# Shaping an antibody interface for a DUF4287 protein

The target, a DUF4287 domain-containing protein from Bacteroidota, presents a chemically mixed surface of helices and loops. Lysines, polar amides and exposed backbone lie beside methionine and aromatic rings, so an antibody Fv has to accommodate charge, hydrogen bonding and nonpolar packing in one footprint.

Target sequence: MDKALKTMIDNMPKNTGKSLAEWKKLLEEKSFAKHSEGVKYLKTEHNVTHGFANTIVTLSKDQDNSSEDLIENQYNGK

Starting Fv: VH: EVKLHQSGAELVNPGASVKISCKAPGYIFTDYFLEWVKQRPGHGLEWIGEIDGDDGDTNYNEKFKDKATFTADTSSNTAYMQLSSLTSDDSAVYYCAKSLFDYWGQGTTVTVSS VL: DIELTQSPSSMYASLGERVTITCKASQDIHLLLNWFQQKPGKSPKTLIYHASMLHDGVPSRFSGSGSGQDYSLIISSLEFEDMGIYYCLQDLDEPITFGGGTKLELK

Computed backbone of the complex, before any changes:
Amino acid sequence: MDKALKTMIDNMPKNTGKSLAEWKKLLEEKSFAKHSEGVKYLKTEHNVTHGFANTIVTLSKDQDNSSEDLIENQYNGK
Amino acid sequence: EVKLHQSGAELVNPGASVKISCKAPGYIFTDYFLEWVKQRPGHGLEWIGEIDGDDGDTNYNEKFKDKATFTADTSSNTAYMQLSSLTSDDSAVYYCAKSLFDYWGQGTTVTVSS
Amino acid sequence: DIELTQSPSSMYASLGERVTITCKASQDIHLLLNWFQQKPGKSPKTLIYHASMLHDGVPSRFSGSGSGQDYSLIISSLEFEDMGIYYCLQDLDEPITFGGGTKLELK
């Protein structure tokens, strides 16, 4: 995993109020069909900043892909 | 490949309105916000705001909320930005971009005549 | 609003030279810093996202580093095709803001 991405994930409790694992569980319970719905939810209901909301929703995709691969796919339009 | 296609250049009179289009791939249009950006020499790049192409939800930079209006047409995967009450300060290149700014449209030049 | 200050605003460099462009944020932006290149008459092209990750198809001579408020774009060995204007942007918080740009010209 990229060092910068690992640092961002490790600091999620401090910067967002929940760990990535906790966010993943919450988003799974909500079952948003679309990236933008998840982002809007985190921003409006949990006061997560724009960039962390995008990152959390991207990393919450339940795939065999690594966190780095998920972010890469997001930033390359995949 | 990701392509965002914008409408052509506009030459318009002061006080008029102009509407710029941005066509995106369906999954981008429905799953991501589409961003609008103004580029003008001496003022750099400025974020105007964003629209969710699927439900029409918008988020504006406060600086532009009385200038720009976003709409979207889900049947054509096309977002629109209308600029109203045009002045010379509105002469710029306007871009649409995918949320996260990883892909940009080709730009639309708006020239407001003096 | 989060301000991004780029340095230098313009520079001249020779082919093969190592080039460093900096971007300073007015607050910690938690590595949510992108770099893009714009050539005359062209739309922006993303180079780096999340401070250090290369976008698809970007040559490995480009790299990004930094944390907190201080970020850098590095071109290890300048090529002719690298001439243009370089911008940083932050996507931590809205309104999304951009650096003022760095114009890179051949010496």

All structures and outcomes here come from structure prediction, and none is an experimental measurement. Residues are numbered sequentially along each chain, without an antibody numbering scheme. Each variant is compared with the parent, meaning the best design up to that point.

## Heavy-chain D31W + N59A

Heavy-chain D31, in CDR-H1, forms a backbone hydrogen bond with target S36, while N59 in CDR-H2 only grazes target K43. The variant scores level with the parent, which stays. W31 keeps the backbone bond and adds contact with target A33 and K34, and A59 loses touch. A backbone bond can survive a very different side chain, which may explain the tolerance.

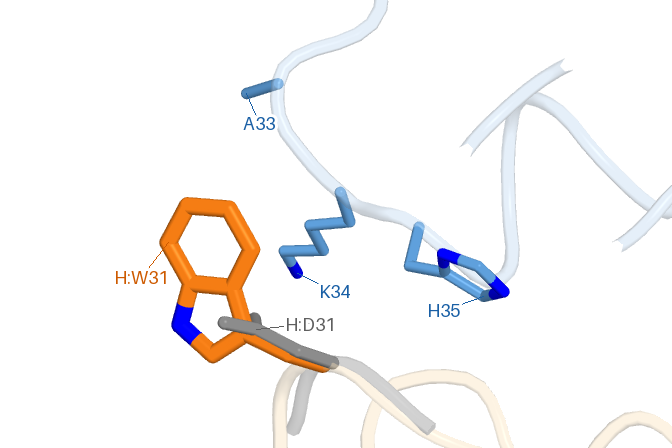
Heavy-chain D31W beside target A33, K34 and H35, with the old side chain gray, the new one orange and target residues blue. Only one of the repeated predictions is pictured each time, with dashes for its possible hydrogen bonds; only those that persist from model to model count as bonds in the text.

## Heavy-chain F33L

Heavy-chain F33, in CDR-H1, rests against target S36. Leucine is predicted to be harmless but no improvement, so it is not kept. It makes the same contact, suggesting that a small serine offers little for a ring to exploit.

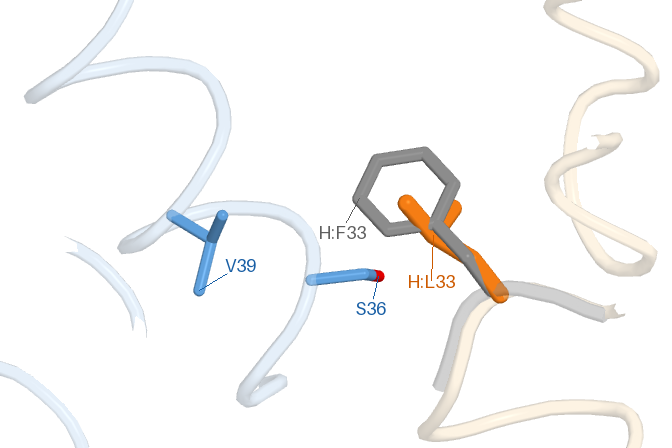
Heavy-chain F33L with target S36 and V39.

## Light-chain L32G

Light-chain L32, in CDR-L1, lies against target M8 and G51. Glycine is predicted to weaken binding and is discarded. The position loses its contacts, and the salt bridge from light-chain D56 to target K78 also goes. Removing the side chain probably leaves a nonpolar patch uncovered.

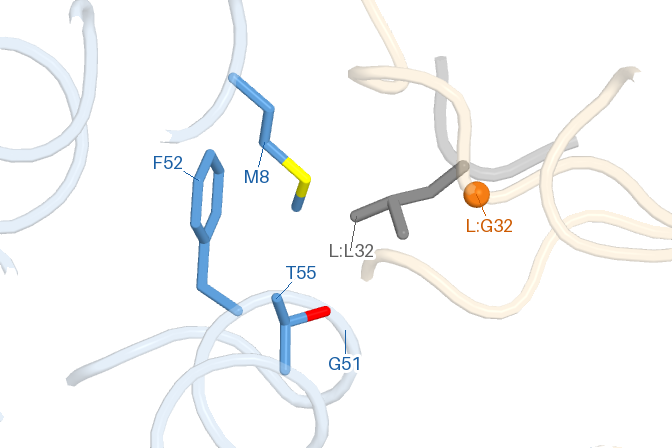
Light-chain L32G with target M8, G51, F52 and T55.

## Heavy-chain F33N

This change puts a small amide in place of the heavy-chain ring that touches target S36. The ranking is essentially unchanged, and F33 stays. Asparagine hardly reaches S36, so this contact seems to contribute little.

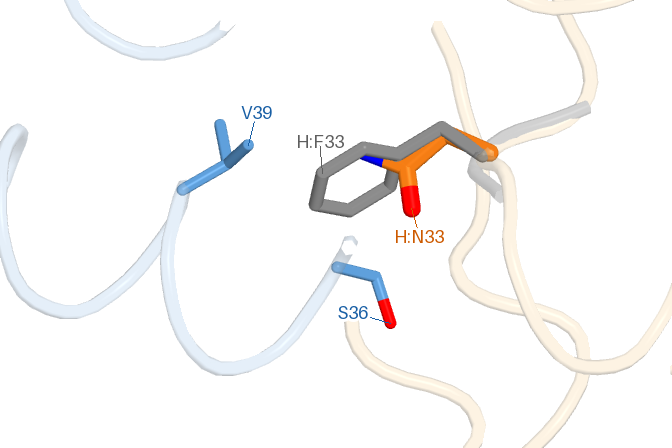
Heavy-chain F33N near target S36 and V39.

## Heavy-chain D52L

Heavy-chain D52, in CDR-H2, hydrogen-bonds to target S36. The leucine variant scores about the same and is not adopted. Simple packing against S36 replaces the bond, perhaps compensating for its loss.

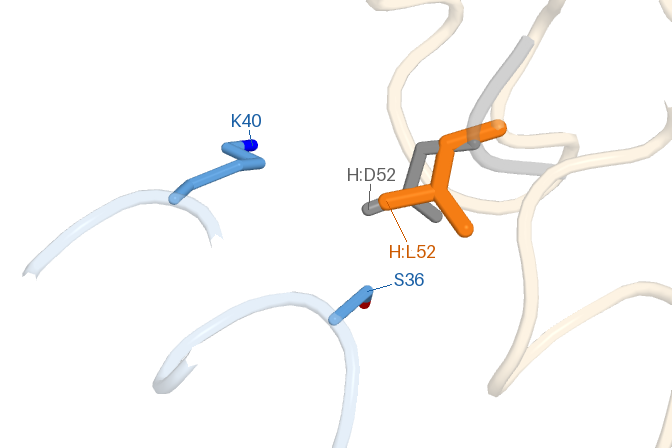
Heavy-chain D52L with target S36 and K40.

## Light-chain L32F

Here the light-chain leucine against target M8 and G51 becomes aromatic. The change is predicted to strengthen binding, and this variant becomes the parent. F32 keeps both contacts and reaches target F52, while neighboring light-chain L31 gains contact with M8. Some contacts elsewhere go, including a hydrogen bond from heavy-chain Y32 to target Q74. Together with the glycine result, this suggests that the patch rewards fuller nonpolar coverage.

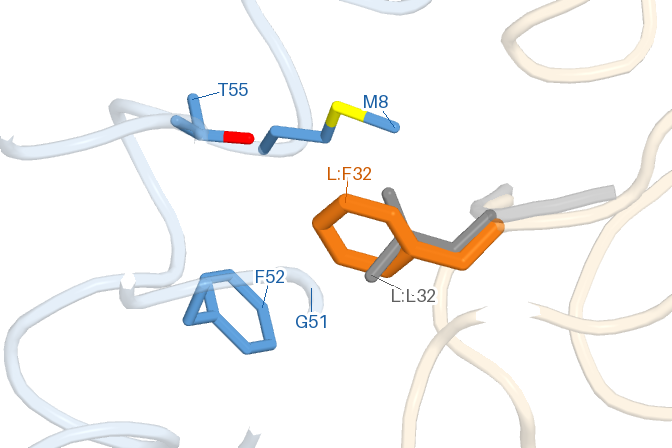
Light-chain L32F among target M8, G51, F52 and T55.

## Light-chain L92Y

Light-chain L92, in CDR-L3, touches target T49 and F52 and makes backbone hydrogen bonds with target H50 and G51. Tyrosine ranks alongside the parent, so leucine remains. Y92 preserves these interactions and adds a backbone bond to T49. The position appears to work largely through its main chain.

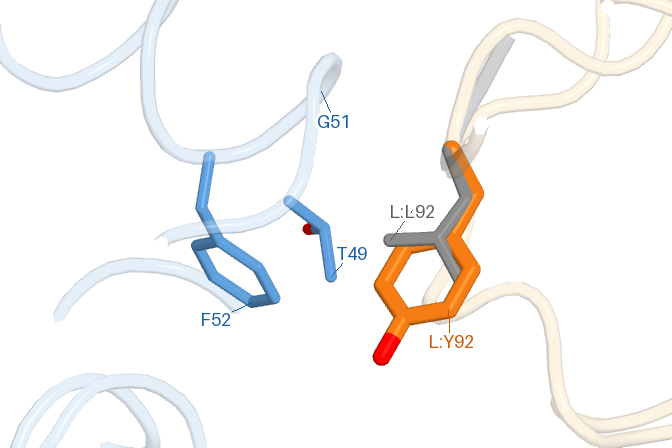
Light-chain L92Y with target T49, G51 and F52.

## Light-chain H30K

Light-chain H30, in CDR-L1, contacts target N15 and F52. Lysine is predicted to boost binding and is carried forward. It touches the same residues and forms no new salt bridge, so the contacts do not explain the gain.

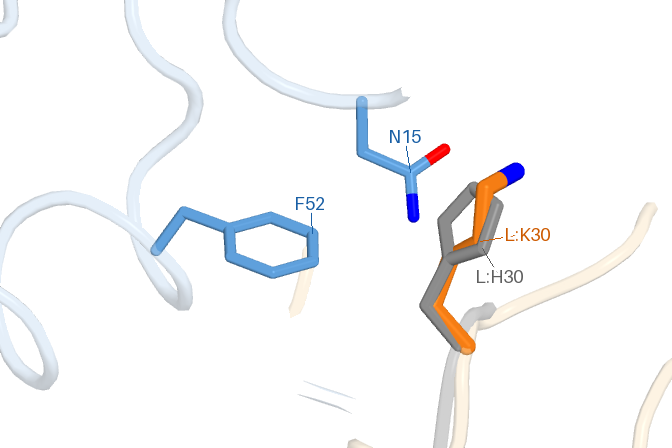
Light-chain H30K beside target N15 and F52.

## Heavy-chain D52A + Y103F

In this parent, heavy-chain D52 hydrogen-bonds to target S36 and forms a salt bridge with target K40. Y103, in CDR-H3, bonds to the backbone of target N76 and touches G77. The pair scores below the parent and is dropped. A52 only brushes S36, and F103 contacts N76 and G77 without a hydrogen bond. Lost polar interactions are a plausible cause, though neither change is tested alone.

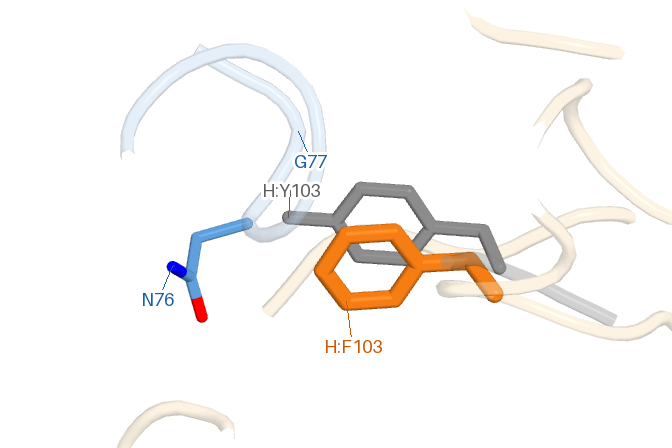
Heavy-chain Y103F with target N76 and G77.

## Heavy-chain L34M + L100F

Heavy-chain L34, in CDR-H1, has no lasting target contact, whereas L100 in CDR-H3 sits against target N54, Q74 and Y75. This variant ranks higher, and both changes enter the parent. F100 additionally reaches target H35, and heavy-chain Y32 now hydrogen-bonds to target K61 and Q74. The ring may fill the space better, but an indirect contribution from M34, still out of contact, cannot be excluded.

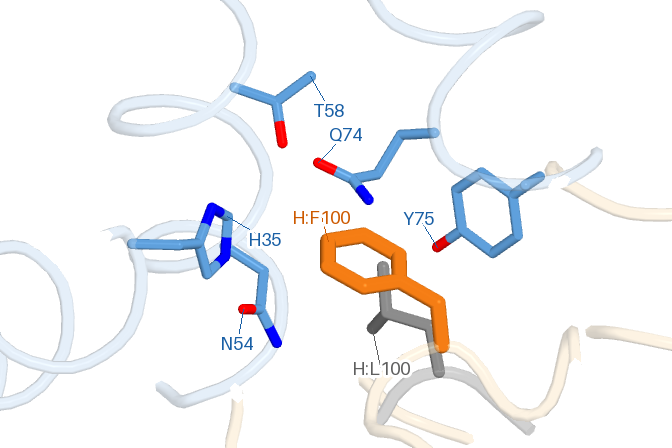
Heavy-chain L100F among target H35, N54, T58, Q74 and Y75.

## Heavy-chain T30A + light-chain L31Q

Heavy-chain T30, in CDR-H1, skims target K34 and S36, and light-chain L31 in CDR-L1 leans on target A4 and T7. Together the changes are predicted to diminish binding, so the parent stands. A30 grazes only K34, while Q31 keeps A4 but loses T7. An amide may suit those methyl-bearing residues less well, although the two effects cannot be separated.

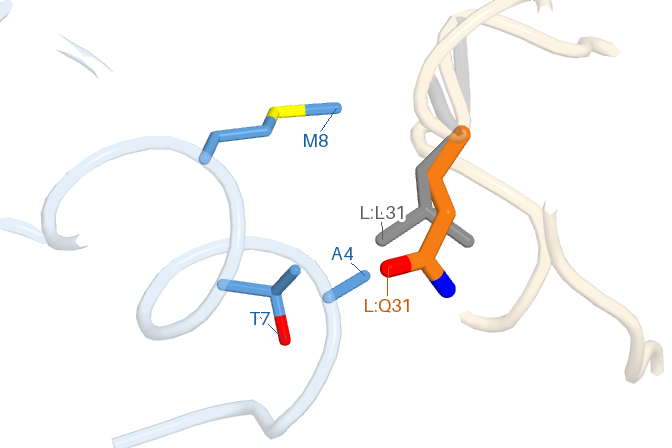
Light-chain L31Q with target A4, T7 and M8.

## Heavy-chain F100P

Heavy-chain F100 spans target H35, N54, Q74 and Y75. Proline is predicted to be harmful and is not retained. It reaches only Q74 and Y75, and heavy-chain Y32 loses its hydrogen bonds to the target. Proline is probably too short, and it may also constrain the loop.

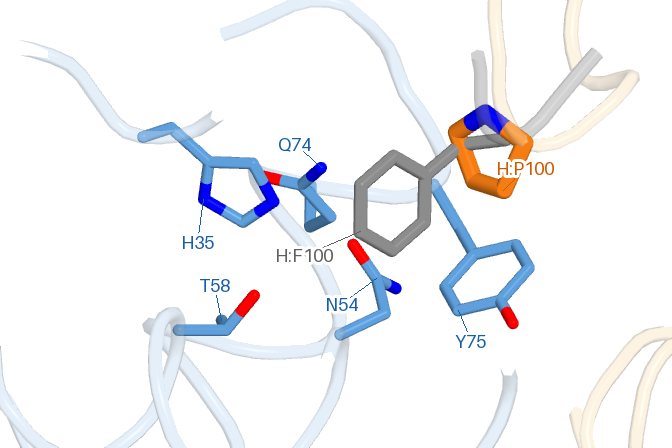
Heavy-chain F100P with target H35, N54, T58, Q74 and Y75.

## Heavy-chain D52E + F100W

Both heavy-chain residues grow here: D52, which bonds to target S36 and K40, and F100, which touches target H35, N54, Q74 and Y75. The variant ranks lower and is set aside. E52 keeps S36 but switches its salt bridge to K34. W100 hydrogen-bonds to N54 and touches T58, giving up H35, Q74 and Y75. The indole may be too large for the original seat, though E52 could share the cost.

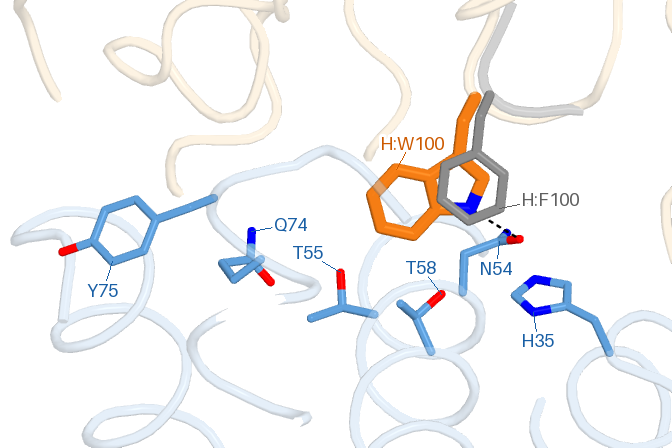
Heavy-chain F100W with target H35, N54, T55, T58, Q74 and Y75.

## Light-chain Y49T + L92M

Light-chain Y49, a framework residue, lies against target I71 and Y75. Light-chain L92 touches target F52 and bonds through its backbone to target T49, H50 and G51. Predicted binding weakens, and neither change is kept. The threonine loses I71, while the methionine keeps the backbone bonds but loses F52. Either loss of nonpolar contact could matter.

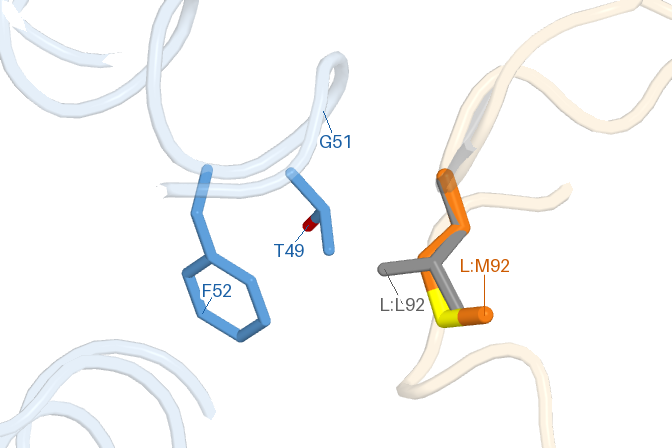
Light-chain L92M near target T49, G51 and F52.

## Heavy-chain F100Y + light-chain H50F

Heavy-chain F100 contacts target H35, N54, Q74 and Y75, and light-chain H50 in CDR-L2 contacts target M8, I71 and Y75. The combination scores below the parent and is discarded. Y100 hydrogen-bonds to H35, N54 and Q74, but heavy-chain Y32 loses its bonds to target K61 and Q74, and light-chain F50 loses I71. The hydroxyl may merely displace existing interactions, but its effect is not isolated.

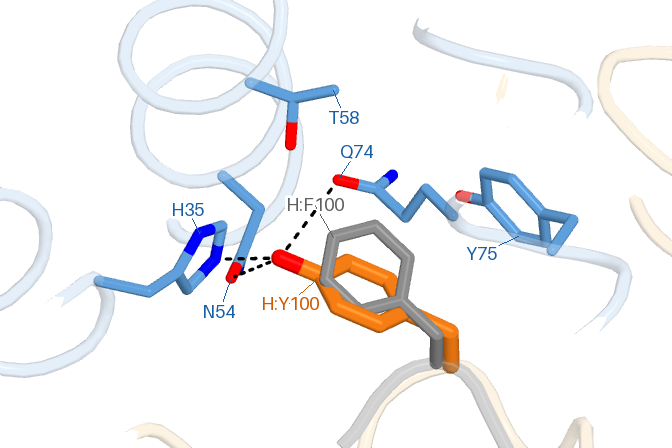
Heavy-chain F100Y among target H35, N54, T58, Q74 and Y75.

## Light-chain M53F

Light-chain M53, in CDR-L2, rests on target D2 in this parent. With phenylalanine the design ranks lower, so methionine stays. The ring scarcely meets D2, and heavy-chain Y32 and F100 lose target Q74 and H35, respectively. A rigid side chain here may shift how the whole Fv sits.

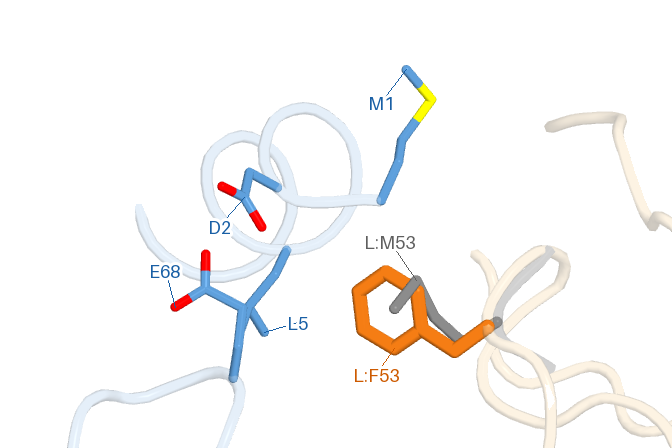
Light-chain M53F with target M1, D2, L5 and E68.

## Light-chain Y49V

This change shortens the light-chain tyrosine that covers target I71 and Y75. It is predicted to diminish binding and is dropped. Like threonine, valine keeps Y75 but misses I71, and heavy-chain Y32 also loses its hydrogen bonds to the target. Since polar and nonpolar replacements lose the same contact, reach is the likely issue.

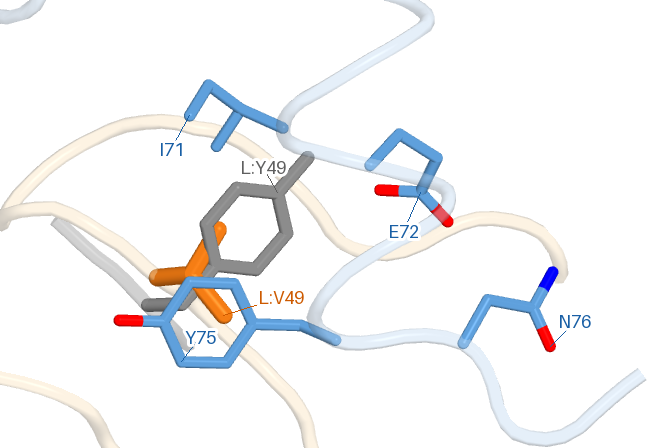
Light-chain Y49V with target I71, E72, Y75 and N76.

## Heavy-chain F100M

A flexible side chain replaces the heavy-chain ring that meets target H35, N54, Q74 and Y75. The variant scores below the parent, which is retained. M100 misses H35, as leucine did, and the heavy-chain Y32 bonds to target K61 and Q74 disappear. Hydrophobicity alone seems insufficient without the ring's shape.

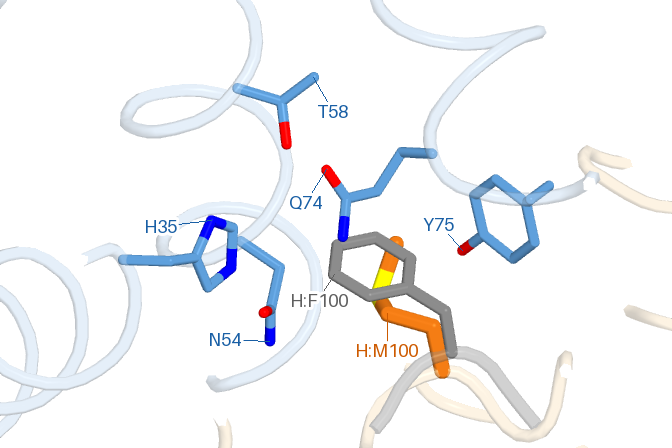
Heavy-chain F100M with target H35, N54, T58, Q74 and Y75.

## The resulting design

The best design carries light-chain H30K + L32F and heavy-chain L34M + L100F. It ranks far higher than the starting Fv, and its interface is predicted with confidence.

Final Fv: VH: EVKLHQSGAELVNPGASVKISCKAPGYIFTDYFMEWVKQRPGHGLEWIGEIDGDDGDTNYNEKFKDKATFTADTSSNTAYMQLSSLTSDDSAVYYCAKSFFDYWGQGTTVTVSS VL: DIELTQSPSSMYASLGERVTITCKASQDIKLFLNWFQQKPGKSPKTLIYHASMLHDGVPSRFSGSGSGQDYSLIISSLEFEDMGIYYCLQDLDEPITFGGGTKLELK

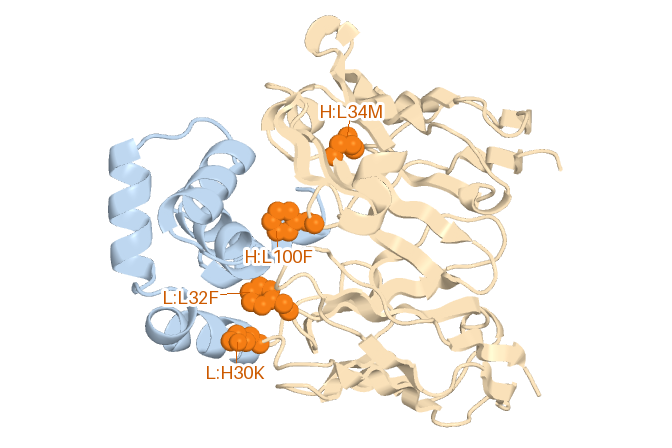
The whole final complex, with the target pale blue, the binder pale orange and side chains that differ from the start as orange spheres.

## What this target wants from a binder

The predictions favor well-fitted aromatic rings: phenylalanine at light-chain 32 over target M8, G51 and F52, phenylalanine at heavy-chain 100 between target H35, N54, Q74 and Y75, and tyrosine at light-chain 49 reaching target I71 and Y75. They also prefer lysine to histidine at light-chain 30, for unclear reasons.

Polar contacts complete the modelled interface. CDR-H2 carboxylates face target K34, K40 and K43, the backbone of light-chain 91 and 92 pairs with target residues 49 to 51, and heavy-chain Y32 bonds to target K61 and Q74. Those Y32 bonds vanish in several lower-ranking variants, though this does not establish cause.

Heavy-chain 33 is tolerant, and extra bulk at heavy-chain 31 or light-chain 92 brings no evident gain. The predictions argue against shrinking light-chain 32 or 49, putting phenylalanine at light-chain 53, or using proline or methionine at heavy-chain 100. Tyrosine and tryptophan at heavy-chain 100 also look unpromising despite their new hydrogen bonds, although each appears only alongside another change.